# Mutating a minibinder against a TudS-related putative desulfidase

The binder covered a surface built from several loops, a short helix and neighboring strands, where exposed aromatic side chains lay among polar and charged ones. This surface belonged to a CD3072 family TudS-related putative desulfidase from Mogibacterium, and the binder was a three-helix design of 73 residues. All structures and binding outcomes here were computed, and none was measured experimentally.

Target sequence: MKRNKRIVLLANCLLNTNAKVYGISTVGGASPLVSKLVEEGYGIMQLPCMEMTMFGTRRWGIVYEQCDFPEFRKRCREVLEPLILQVKDFYQHGYEISAVIGVDGSPNCAVNVTCSGDWGGELSGSMDYNDRIQAVKESNKRGVMMEELKAMLEEAGVQVPYCAVDENDMSSFEDISDILFY

Starting binder: SENLTLEEAKEKLLELIVKYILLMQGSGDPSEEEVEEALKEIRDFAKEIRDRFPDDEELNNLFRFIKFMFREF

Each mutant was made from, and compared with, the best design up to that point, called the template. Mutated residues always belong to the binder, and the residues they contact belong to the target.

## E32R, E57Q and F65L

E32, on helix 2, rested against the target's Y22. On helix 3, E57 grazed Q134, while F65 sat against W119, I133 and V136. The mutant was strongly disfavored by the calculation and was dropped. Its pose was too uncertain for contacts to be read, and no single mutation could be blamed.

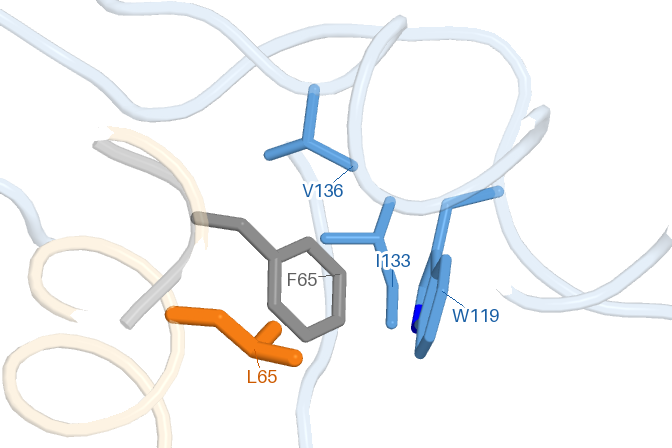
F65L beside the target's W119, I133 and V136, with the old side chain gray, the new one orange and target residues blue. In every panel, a dashed line is a polar contact in that particular model; only those that persist from model to model count as bonds in the text.

## M24R, Q25E and R64V

M24 and Q25, on helix 1, both lay against the target's W60, and Q25 also met L123. R64, on helix 3, touched K137 and hydrogen-bonded to the V136 backbone. Predicted binding was improved, and this mutant became the template.

R24 kept the W60 contact and added a hydrogen bond to the target's R58 backbone. E25 hydrogen-bonded to W60 and still met L123, while V64 retained only the K137 contact. The binder's E32 and E36 also gained hydrogen bonds to Y22. The new polar bonds may have helped, as may removing a positive charge beside K137, but the three mutations were not tested separately.

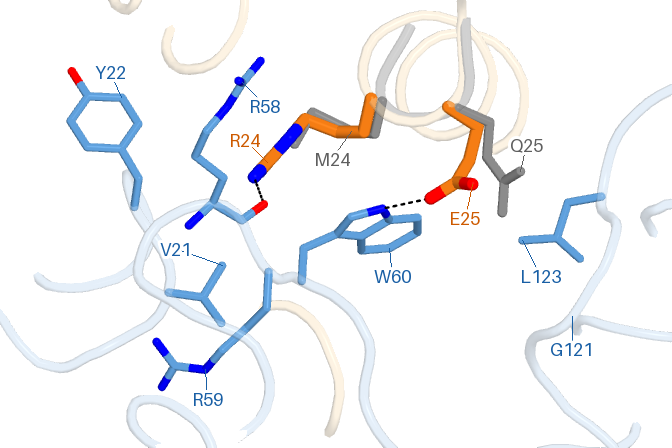
M24R and Q25E with the target's R58, W60, L123 and nearby residues.

## N61F

N61, on helix 3, leaned on the target's Q134 and hydrogen-bonded to it. Phenylalanine was predicted to diminish binding and was not kept. The ring still touched Q134 but could not hydrogen-bond, and the binder's E58 lost its backbone bond to that residue. A bulky, nonpolar group probably suited this polar spot poorly.

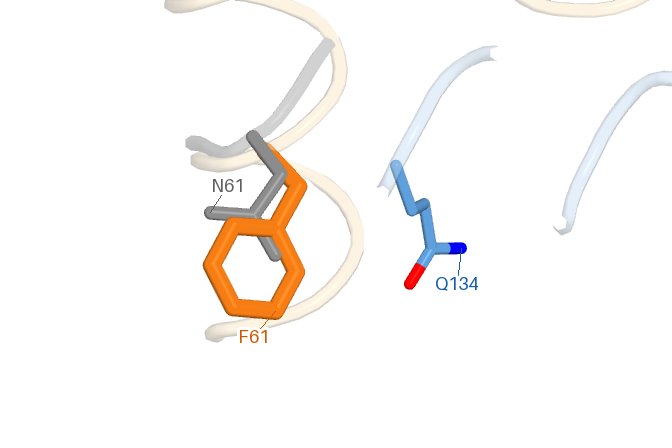
N61F next to the target's Q134.

## L62M

L62, on helix 3, only brushed the target's N130, I133 and Q134. The methionine mutant was superior by the score and became the template. M62 touched the same residues just as lightly, so the contacts did not explain the gain.

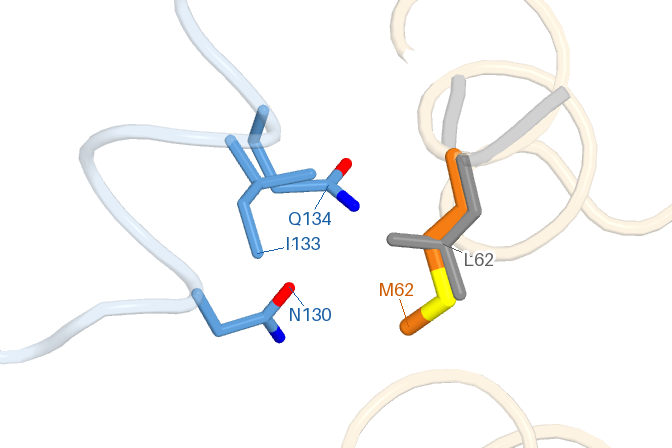
L62M near the target's N130, I133 and Q134.

## F65L

The template's F65 rested on the hydrophobic patch formed by the target's W119, I133 and V136. With leucine as the only change, predicted binding was greatly reduced, and the template stood. L65 reached the same residues, but the binder's R24 and E25 lost their hydrogen bonds to R58 and W60. The broad aromatic ring may have seated the binder in a way that leucine could not.

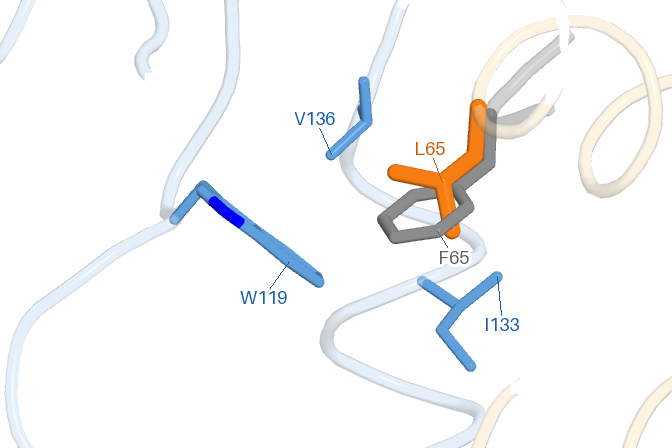
F65L against the target's W119, I133 and V136.

## V35T, F68H and R71K

V35, on helix 2, touched the target's Y22. F68, on helix 3, covered G105, V113, C115 and E138, and R71, in the tail, lay near the like-charged K20. This combination was inferior by the score and was discarded.

T35 still met Y22. H68 kept C115 and hydrogen-bonded to E138 but left G105 and V113, while K71 made only glancing contacts. Lost nonpolar contact may have outweighed the new bond, though the mutations were not isolated.

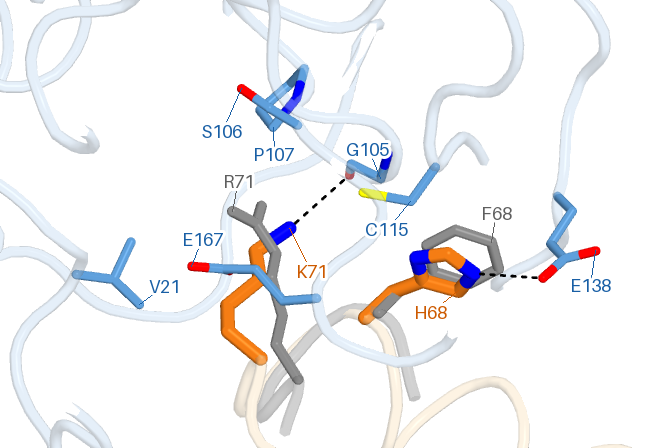
F68H and R71K with the target's G105, S106, C115, E138 and nearby residues.

## F65M

Methionine replaced the F65 ring that lay on the target's W119, I133 and V136. The mutant was predicted to bind far more weakly and was set aside. M65 no longer reached V136, and the binder's R24 and R43 lost hydrogen bonds to the target backbone. Together with F65L, this suggested that the patch needed the shape of a ring as well as hydrophobicity.

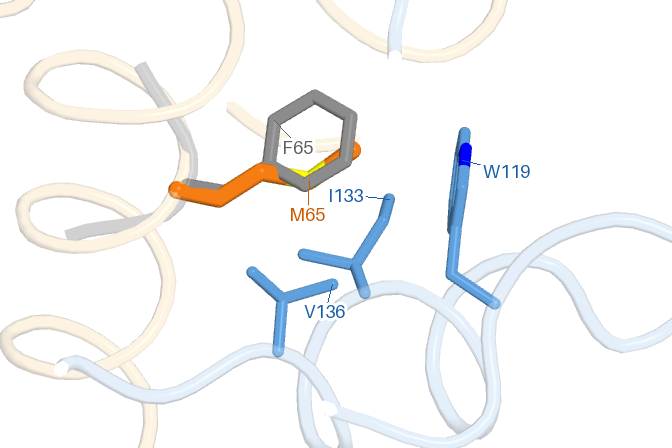
F65M against the target's W119, I133 and V136.

## L39S, R43Q and F68L

On helix 2, L39 contacted the target's G23 and I24, and R43 lay along I24 and hydrogen-bonded to its backbone. F68 spanned G105, V113, C115 and E138. Predicted binding was essentially unchanged, so the template was retained.

S39 only skimmed G23, Q43 had no lasting contact, and L68 settled on C115, V136, K137 and E138. The helix 2 contacts thus seemed dispensable, unless the leucine compensated for them.

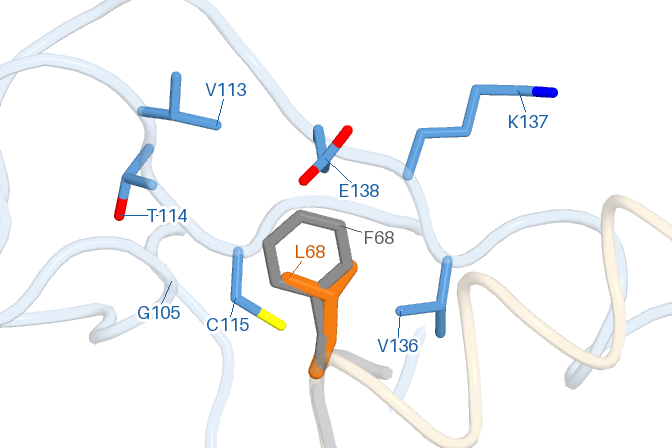
F68L with the target's C115, V136, K137, E138 and nearby residues.

## K67F

K67, on helix 3, formed a salt bridge with the target's E138. The calculation disfavored phenylalanine, and lysine stayed. F67 lay against N168 instead, and the binder's E72 lost its backbone hydrogen bond there. The new contact probably failed to repay the loss of the charge pair.

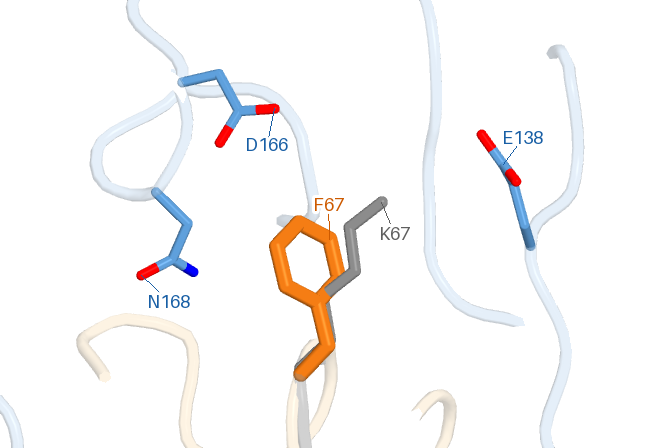
K67F with the target's E138, D166 and N168.

## E32D, R43A and M69E

E32 hydrogen-bonded to the target's Y22, and R43 to the I24 backbone. M69, on helix 3, nestled against G61, W119 and V136. These mutations were predicted to diminish binding sharply and were not carried forward.

D32 touched Y22 without the hydrogen bond, A43 had no stable contact, and E69 left W119 and V136. A carboxylate in that hydrophobic site was the likeliest cause, although it was not tested alone.

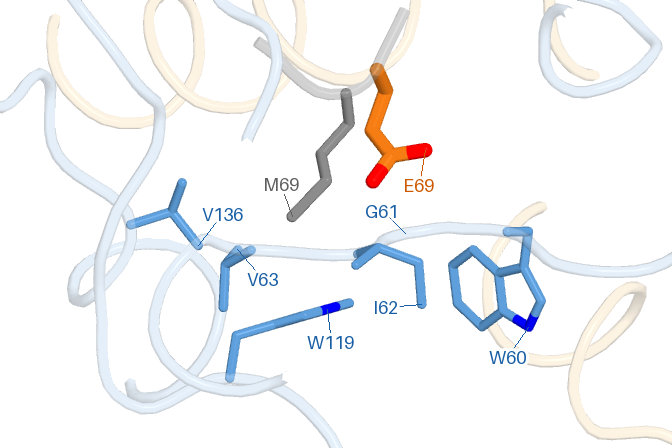
M69E with the target's W60, G61, W119, V136 and nearby residues.

## F65Y, F70M and E72N

F65 sat on the target's W119, I133 and V136, and F70, also on helix 3, touched W60. In the tail, E72 met S25 and hydrogen-bonded to T26 and N168. The mutant was predicted to bind more weakly, leaving the template in place.

Y65 kept its patch, but M70 left W60, and N72 traded the tail's hydrogen bonds for contact with E167. The predicted loss was smaller than with leucine or methionine at position 65, consistent with a preference for rings, but it could not be assigned to one mutation.

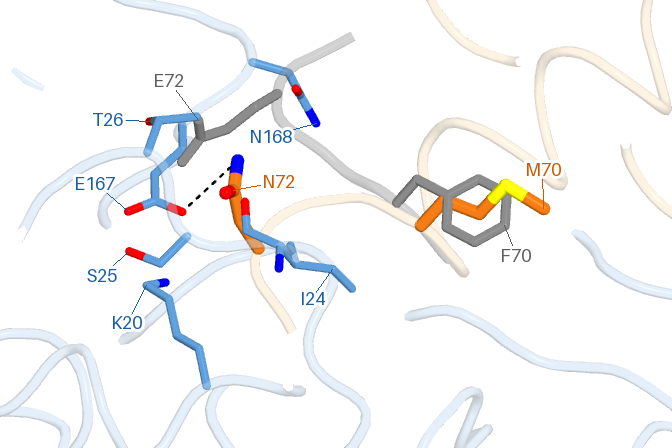
E72N and F70M near the target's I24, S25, T26, E167 and N168, with the old binder superimposed on the new pose.

## I21V, N61R and F68L

I21, on helix 1, contacted the target's W60, W119, Y129 and I133. N61 hydrogen-bonded to Q134, and F68 covered G105, V113, C115 and E138. The calculation rated this mutant about level with the template, which was kept.

V21 reached only W60 and Y129, R61 grazed Q134, and L68 met C115, K137 and E138. Leucine again appeared tolerable at position 68. The hydrogen bond at position 61 also looked nonessential, so N61F may have suffered more from its ring than from losing that bond.

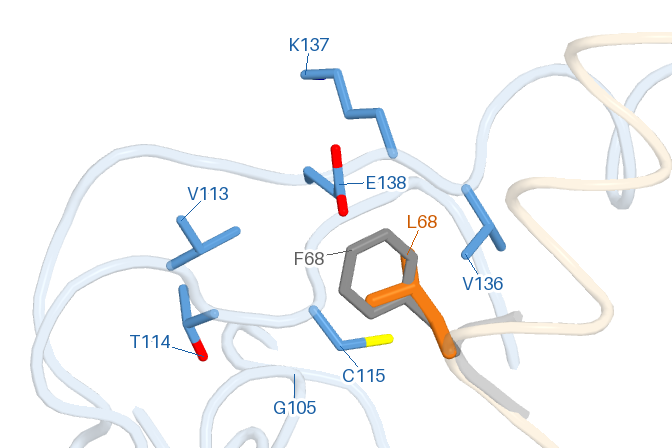
F68L with the target's V113, C115, K137, E138 and nearby residues.

## R71M

R71, in the tail, placed its positive charge close to the target's K20. Predicted binding was reduced with methionine, so arginine remained. M71 merely brushed I24, and the binder's L39 lost contact with that residue. Removing the like-charge pairing might have been expected to help, and the contacts offered no clear explanation.

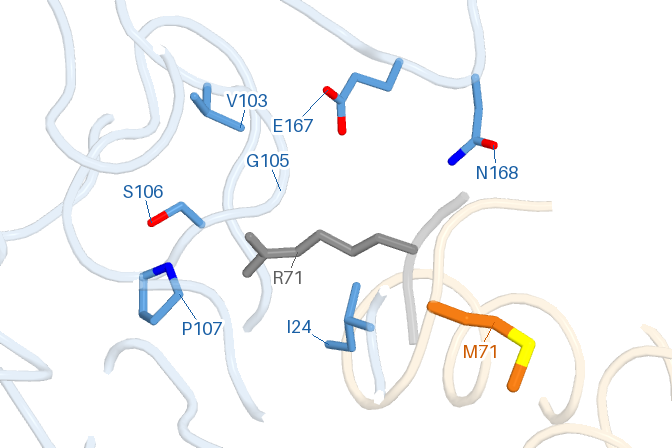
R71M with the target's I24, G105, S106 and nearby residues.

## I21V, F65R and E72D

I21 and F65 shared the target's W119 and I133, while E72 hydrogen-bonded to T26 and N168. The mutant was far inferior by the score and was dropped.

V21 retained only W60 and W119, R65 left the hydrophobic patch for Q134, and D72 shifted to K20 and the V21 backbone of the target. Given the single mutants at position 65, losing the ring was probably the main cause.

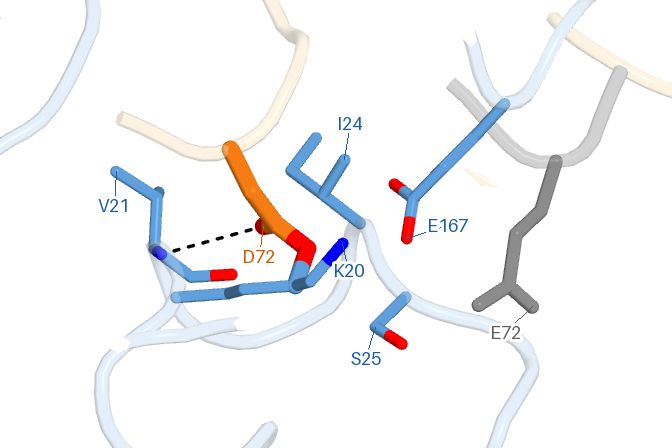
E72D near the target's K20, V21 and S25, with the old binder superimposed on the new pose.

## I21Y, R43Y and E58Q

I21 lay among the target's W60, W119, Y129 and I133, and R43 bonded to the I24 backbone. E58, on helix 3, hydrogen-bonded to N130 and, through its backbone, to Q134. The set was disfavored by the calculation and not adopted.

Y21 exchanged I133 for L123, Y43 hardly reached I24, and Q58 lost the N130 bond. Either the lost bonds or the bulk of Y21 could have contributed.

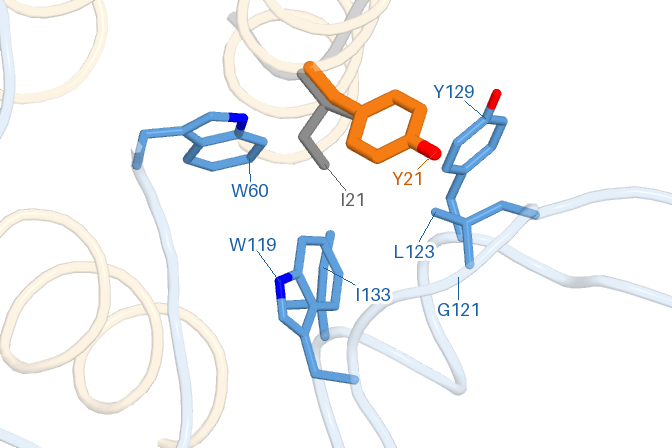
I21Y among the target's W60, W119, L123, Y129 and I133.

## E58L

E58 made a hydrogen bond to the target's N130 and a backbone bond to Q134. Leucine was predicted to diminish binding, and the template was left as it was. L58 preserved only the backbone bond. Both leucine and glutamine had lost the link to N130, suggesting that the carboxylate was useful here.

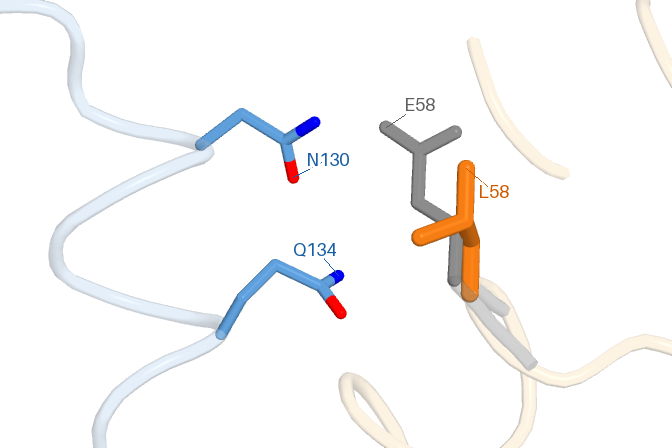
E58L beside the target's N130 and Q134.

## The resulting design

The best design carried M24R, Q25E, L62M and R64V. It was predicted to bind far more tightly than the starting binder, with a confidently modelled interface.

Final binder: SENLTLEEAKEKLLELIVKYILLREGSGDPSEEEVEEALKEIRDFAKEIRDRFPDDEELNNMFVFIKFMFREF

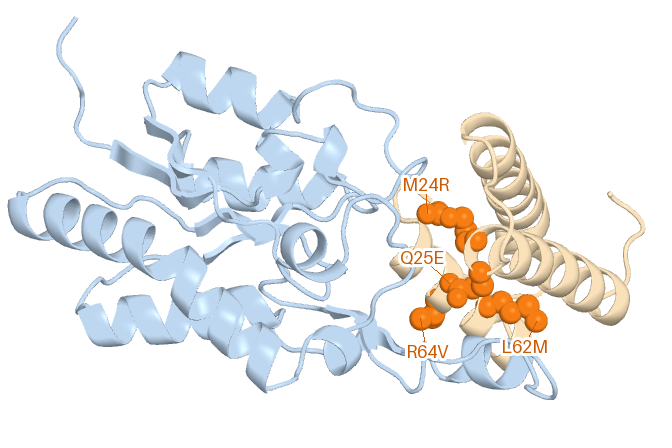
The whole final complex, with the target pale blue, the binder pale orange and side chains that differ from the start shown as orange spheres.

## What the predictions favored at this surface

The predictions favored a hydrophobic center over the target's W60, W119, Y129, I133 and V136, supplied by the binder's I21, F65 and M69. Phenylalanine at position 65 was the clearest preference, since even leucine or methionine caused a large predicted loss. Mutants placing a charge at position 65 or 69 also fared very poorly, though they carried other changes.

Around this center, the calculation favored polar partners: E58 for the target's N130, K67 for E138 and, as part of a joint change with V64, R24 and E25 for the R58 backbone and W60. Methionine at position 62 and arginine at 71 were preferred for reasons the contacts did not reveal. Positions 39, 43 and 68 appeared more forgiving, with leucine acceptable at 68 in combined mutants. The predictions argued against replacing the polar side chains at 58, 61 and 67 with large hydrophobic ones.